Shaping a minibinder against ClpS

The target is the Clp protease protein ClpS from Bacteroidales: MSNHYFDKPDKGSNLEEKKEKTHSLILYNDDHNEYDFVIECLIDICNHAKCQAEQCTLIAHHNGKCDVKKGDLKTLDEMRNDLIIKGLNAEIVNNN

The starting binder is a 64-residue miniprotein: MEKVDKEFLEELYKNQLEVVSKDENSKEYKEVEKKMKKYEDELVKFFKERLAAEKGGGKKKKKN

Computed backbone of the complex, before any changes:
């Protein structure tokens, strides 16, 4: 019939469910890791382009922390755990 | 060590907040990426200086 609110989703419209970006992954500054290492971690774990990873590393250094990814809690928790395994300091915060 | 320009840092921060909020396939995301790439040369210069300072810890003749 005609398109309708929810009765007939188009066809598995997005099963990744438009994940509301309810949370942020925050990287904190640290004095132990070289900048190049932090940059590589952001590229590998958070899927940053190199330029983005460089900028986030600088932001964290000068502001103490940087929001490096927004997403849902489950996805960010996996990234946070990977960053912690690499020796970085990361936490997840709720955006509201 | 070089002081980082406050306006430069604010622009980086603004761009990062924008990009994390955008759909990666959107036009707006690509436009923020272009803005971030404008600073590529400044980033390279900054990281070369910081890397040199980190490796040569005692070379930071500070405060003499």

The site centres on a target helix running through Q52, Q55, L58, I59 and H62, flanked by Y35 on one side and the strand from C66 to K70 on the other. The binder lays two helices across it. All structures and outcomes here are computed predictions, unverified by experiment. Mutations are always in the binder, and each mutant is compared with the working design, the best so far.

1. Binder Q16 hydrogen-bonds to target Q52 and the D67 backbone, and rests against C56 and I59. How does Q16L affect the bound state? It is predicted to be greatly destabilised, and the starting design stays. No reliable pose emerges, probably because leucine cannot make either hydrogen bond.

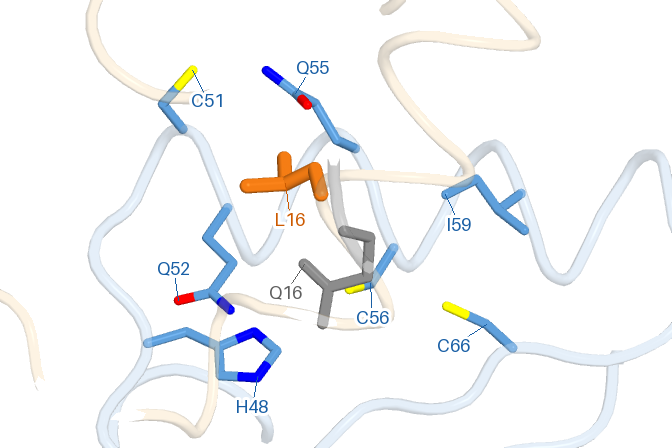
Q16L overlaid on the earlier pose near target Q52, C56 and I59, with the old side chain gray, the new one orange and target residues blue. Only one of the repeated predictions is pictured each time, with dashes for its possible hydrogen bonds; a bond that most other predictions lack is treated as absent in the text.

2. Q16F+E54A makes the same glutamine aromatic and trims binder E54, which has no stable contact. What's the likely effect? A large predicted loss in binding. The model cannot place this mutant either. Losing the glutamine is the natural suspect, though E54A is not tested alone.

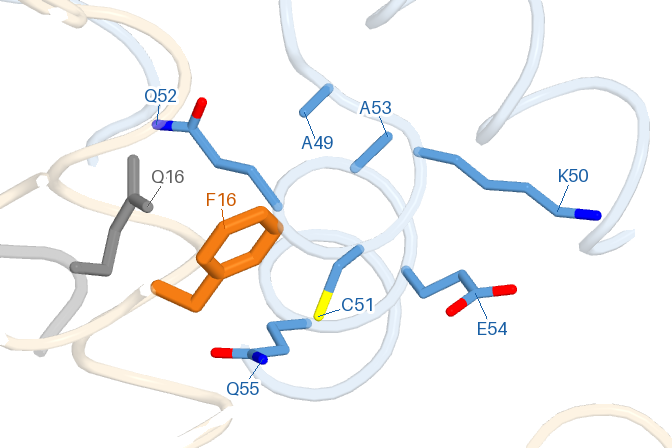
Q16F overlaid on the earlier pose near target C51, Q52 and Q55.

3. Binder L9 touches target H62, L12 sits against Q55 and I59, K37 grazes C51, and the binder's E54 is free. What does L9T+L12Y+K37Q+E54R do to binding? Predicted binding becomes much weaker, with no dependable pose. Replacing both leucines may spoil the first helix's fit, but the mutations cannot be separated.

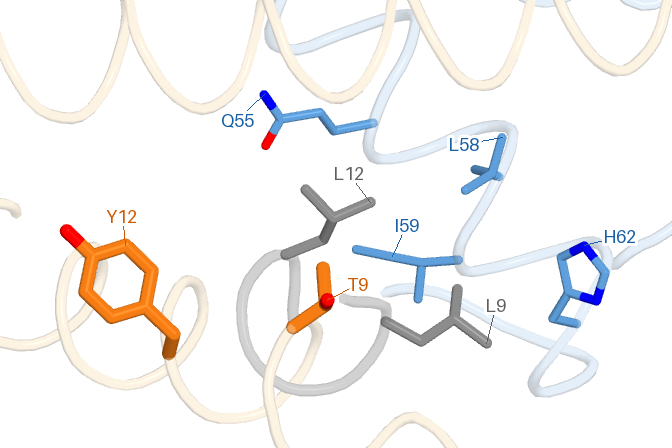
L9T and L12Y overlaid on the earlier pose near target Q55, I59 and H62.

4. Binder V20 leans on target K70, and its backbone hydrogen-bonds to K21. Is V20I an improvement or a regression? A predicted improvement, and it becomes the working design. Isoleucine keeps those contacts and reaches target D67 and K69, while binder Y13 and L17 also engage D67. The extra carbon probably fills space along the strand.

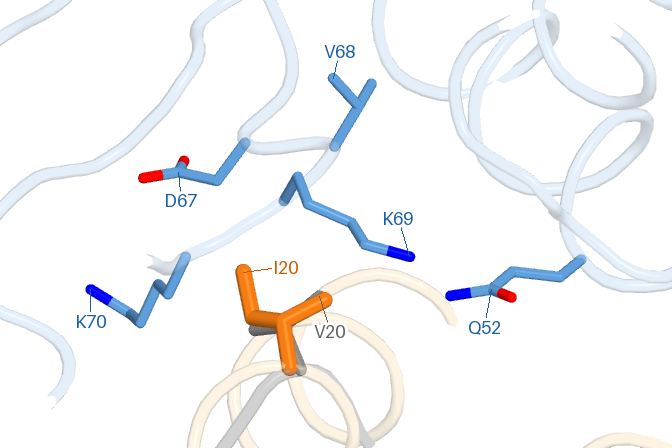
V20I beside target D67, K69 and K70.

5. Binder L12 lies against target Q55 and I59, while F8 brushes L58, S21 brushes K21 and K70, and E54 brushes Y35. How does the bound state respond to F8Y+L12N+S21G+E54D? It is predicted to be severely destabilised, and no clear pose forms. Polar asparagine may suit target I59 poorly, and glycine may loosen the helix.

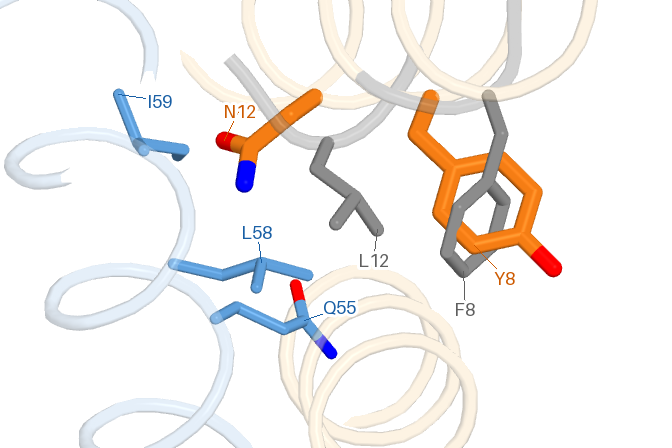
F8Y and L12N overlaid on the earlier pose near target Q55, L58 and I59.

6. Binder I20 covers target D67, K69 and K70, and E24 forms a salt bridge with K69. What's the likely effect of I20M+E24T? A loss in binding is expected. Methionine covers the same residues, trading the backbone bond to target K21 for one to K70. Threonine touches target N47 but gives up the salt bridge, a plausible cost.

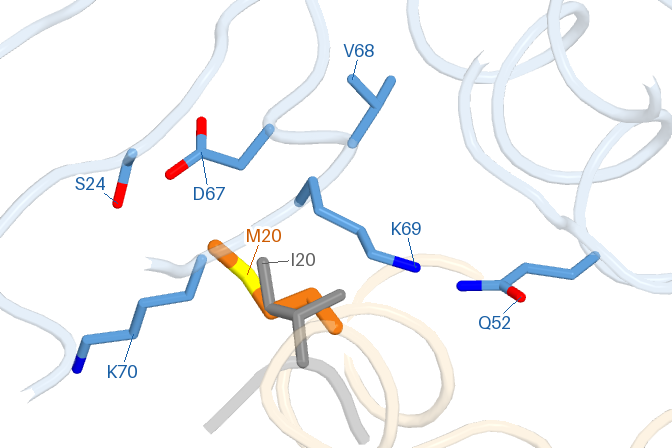
I20M beside target D67, K69 and K70.

7. In the working design, binder Q16 still bonds to target Q52 and the D67 backbone. What consequence does Q16Y have? Binding is expected to become far weaker, with no trustworthy pose. Tyrosine's hydroxyl, on a bulky ring, apparently cannot stand in for the slim amide.

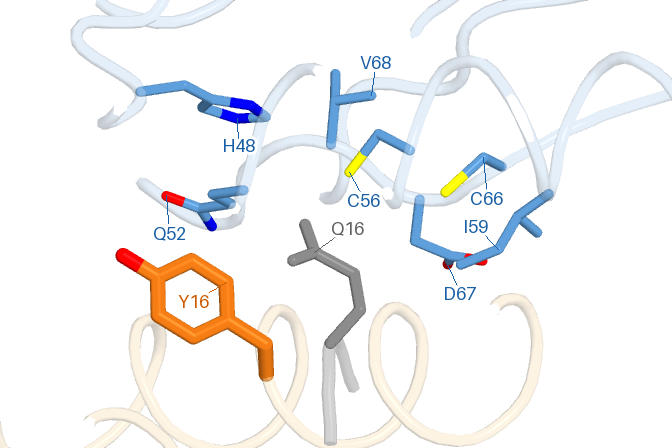
Q16Y overlaid on the earlier pose near target Q52, C56 and D67.

8. Binder E40 makes no lasting contact. Does E40I improve on the working design or fall behind it? It is predicted to fall behind. Isoleucine meets target E54 and Q55, but binder Q16 switches its hydrogen bond from Q52 to Q55, and M36 loses its backbone bond to Q55. The new contact seems to disturb a better polar arrangement.

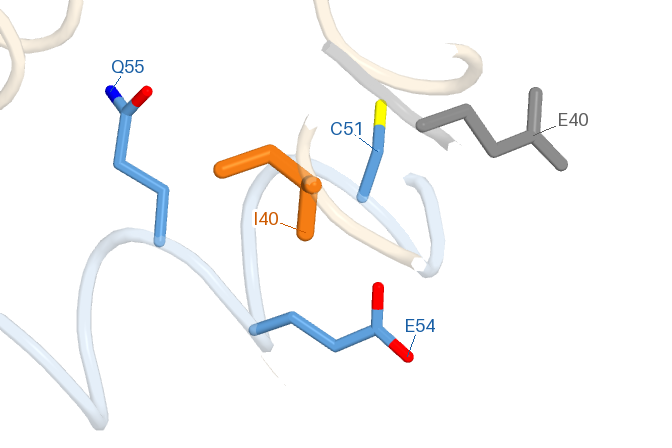
E40I beside target C51, E54 and Q55.

9. Binder R50 currently has no consistent partner. What is the impact of R50M on the bound state? It is essentially unaltered in the model, and the mutation is set aside. Methionine settles against target Y35, L58 and H61, yet these contacts bring no clear gain.

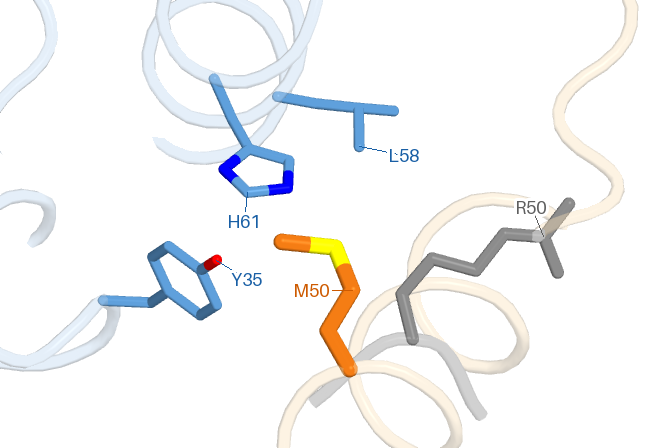
R50M beside target Y35, L58 and H61.

10. Binder E24 pairs with target K69. What's the likely effect of E24Y? Binding is predicted to weaken. Tyrosine lies against K69 and hydrogen-bonds to the target's K70 backbone, but it is uncharged. Together with mutant 6, this suggests that the lysine prefers an acidic partner.

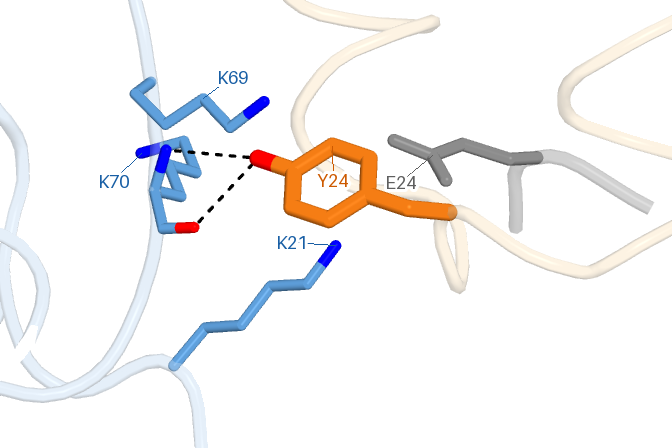
E24Y beside target K21, K69 and K70.

11. Binder L43 rests on target Q55. What does L43T mean for binding? Predicted binding becomes stronger, and the mutation is kept. Threonine touches both target E54 and Q55, and binder E40 now reaches C51. A smaller, polar side chain may let the second helix sit better on this polar patch.

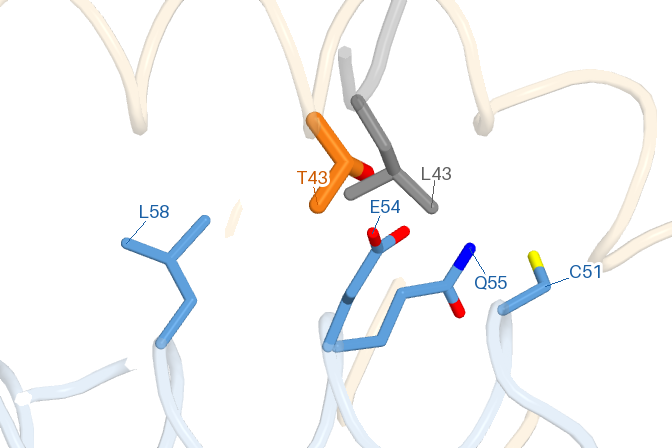
L43T beside target E54, Q55 and L58.

12. Binder K63 and N64 end the chain without a firm hold on the target. Is K63N+N64Q a step forward or back? Neither; it is predicted to perform on par, and is not kept. The new residues find no partners either.

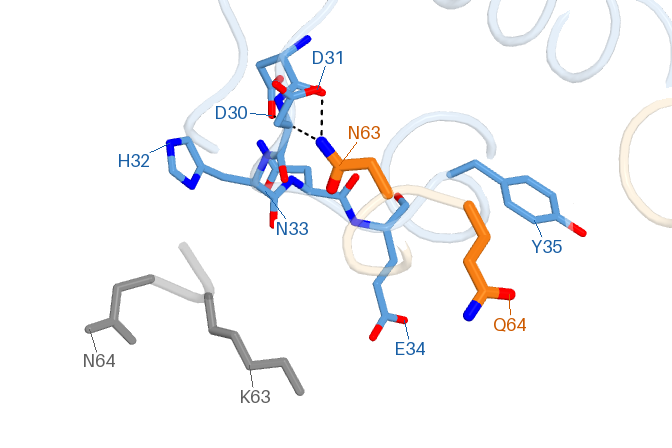
K63N and N64Q near target D31, H32 and N33, with the old binder overlaid on the new pose.

13. Binder F47 spans target Y35, I39, E54, T57 and L58, R50 now hydrogen-bonds to H61, L51 touches Y35, and K63 is free. How does F47L+R50M+L51K+K63N affect the bound state? It is predicted to be stabilised, and all four mutations carry forward. Binder L47 retains only target E54, M50 covers Y35, L58 and H61, and K51 stays on Y35 while forming a salt bridge with D36. That charge pair may help, but nothing isolates it, and R50M alone was neutral earlier.

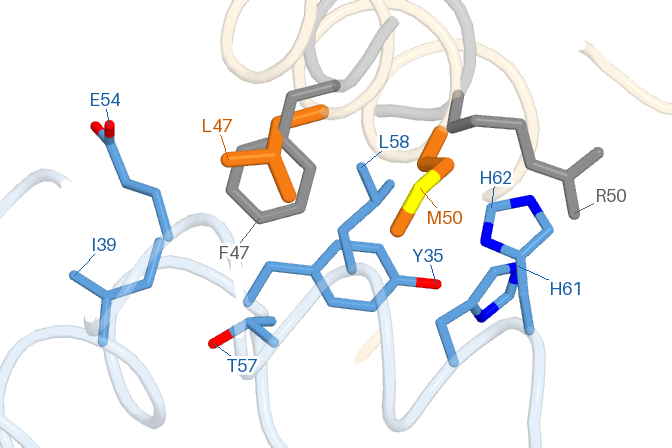
F47L and R50M beside target Y35, E54, L58 and H61.

14. Binder M36 contacts target Q52 and Q55, while D23, K37 and V44 only skim K21, C51 and E54, respectively. What's the likely effect of D23R+M36Q+K37W+V44R? A large loss in modelled binding. The arginines form salt bridges with target E17 and E54, tryptophan meets C51, and glutamine keeps methionine's partners. Binder Q16 stops nestling against target Q52, but the contacts hardly explain so large a drop.

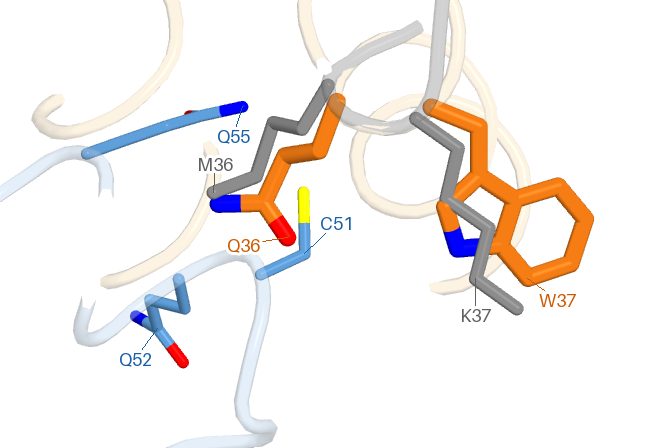
M36Q and K37W beside target C51, Q52 and Q55.

15. Binder L9 touches target H62, Y13 touches I59 and hydrogen-bonds to D67, L17 rests on D67, and K61 grazes H32. What consequence does L9Y+Y13W+L17H+K61S have? Predicted binding is about unchanged, so the working design stands. Tyrosine adds target L58 and histidine stays on D67, while tryptophan loses its predecessor's hydrogen bond and serine has no partner. Gains and losses may cancel.

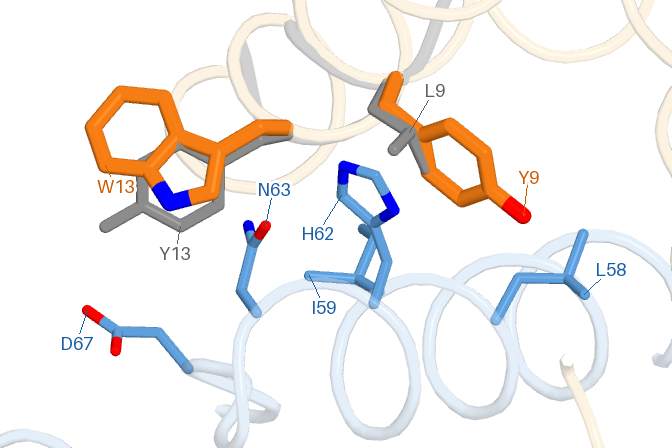
L9Y and Y13W beside target L58, I59, H62 and D67.

16. Binder Q16 bonds to target Q52 and D67, L17 and I20 line the strand, and E40 touches C51. Is Q16L+L17V+I20L+E40P an improvement or a regression? A large predicted regression, without a credible pose. Q16L alone did as much in mutant 1, and a mid-helix proline probably adds strain.

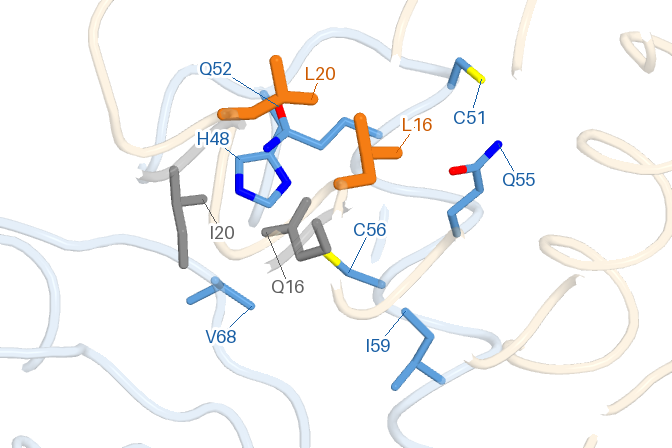
Q16L and I20L overlaid on the earlier pose near target Q52, C56 and V68.

17. Binder E40 touches target C51, while S21 skims K21 and K70, E33 skims A49, and K60 skims D31 and H32. What happens to the bound state with S21M+E33D+E40R+K60M? It is predicted to be destabilised. Binder M21 reaches target K70 and R40 keeps C51, but D33 and M60 hold nothing. Binder Q16 again lies less snugly against Q52, which may contribute.

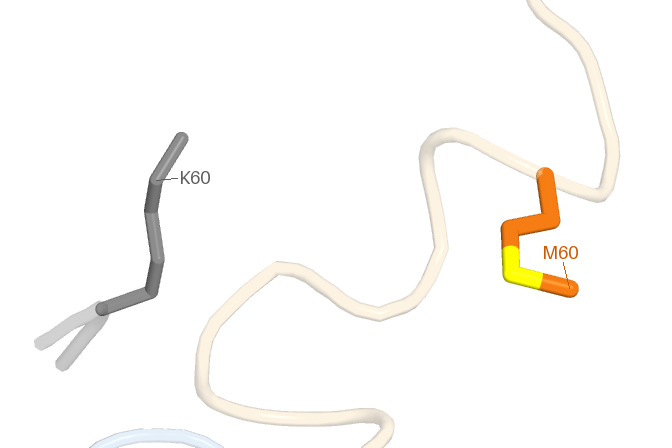
K60M, with the old binder overlaid on the new pose and no target residue close enough to draw.

18. Binder K61 only grazes target H32. What's the likely effect of K61Q? No real change is expected, and it is not adopted. Glutamine makes no stable contact, so this tail position seems to matter little.

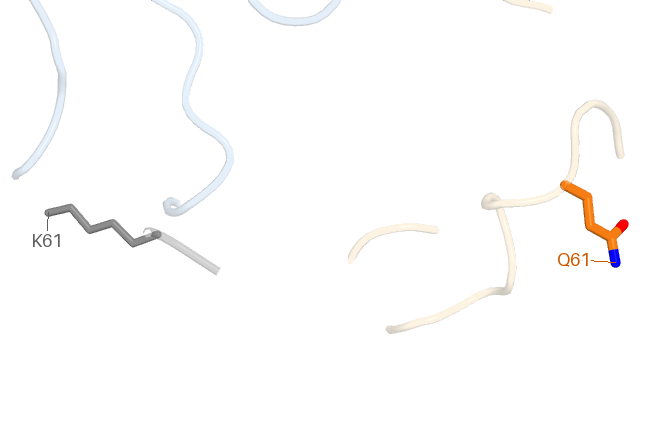
K61Q, with the old binder overlaid on the new pose and no target residue near enough to show.

19. Binder M1 has no regular partner, and F46 rests on target L58. What does M1S+F46I do to binding? Predicted binding becomes stronger, and both mutations are kept. Serine stays free and isoleucine keeps target L58, which gains binder T43 as a neighbour and loses F8. A closer fit there is plausible, though neither mutation is tested alone.

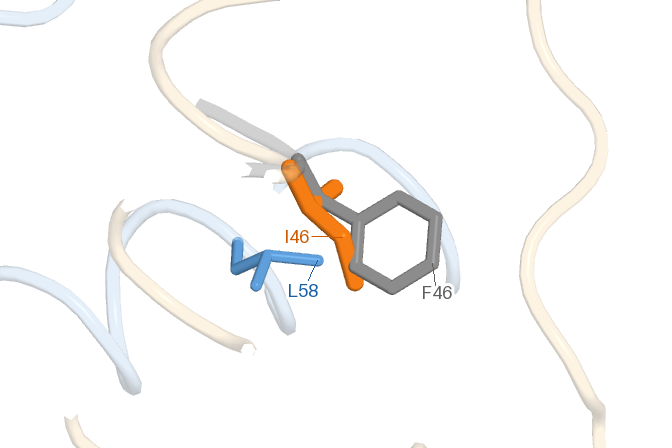
F46I beside target L58.

The best design carries M1S+V20I+L43T+F46I+F47L+R50M+L51K+K63N and is predicted to be far better than the start: SEKVDKEFLEELYKNQLEVISKDENSKEYKEVEKKMKKYEDETVKILKEMKAAEKGGGKKKKNN

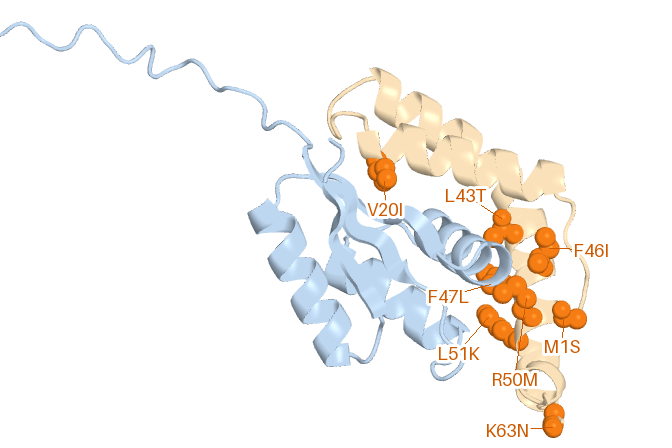
The final complex, with the target pale blue, the binder pale orange and the changed side chains as orange spheres.

So what does ClpS want? Above all, the predictions favor glutamine at binder position 16, hydrogen-bonding to target Q52 and the D67 backbone. Along the target's strand, they favor isoleucine at 20 and an acid at 24 to pair with K69. Leucine at 12, against target Q55 and I59, looks worth keeping, although it was only replaced alongside other mutations.

On the binder's second helix, the model favors a small, polar threonine at 43, facing target E54 and Q55. It also favors isoleucine at 46 on L58, leucine at 47 on E54, methionine at 50 across Y35, L58 and H61, and lysine at 51 beside D36, though these gains all came in combinations.

The predictions argue against hydrophobic or aromatic replacements for binder Q16, losing the charge at 24, and isoleucine at 40. Changes confined to the tail make little predicted difference, and extra contacts are no guarantee of a better design.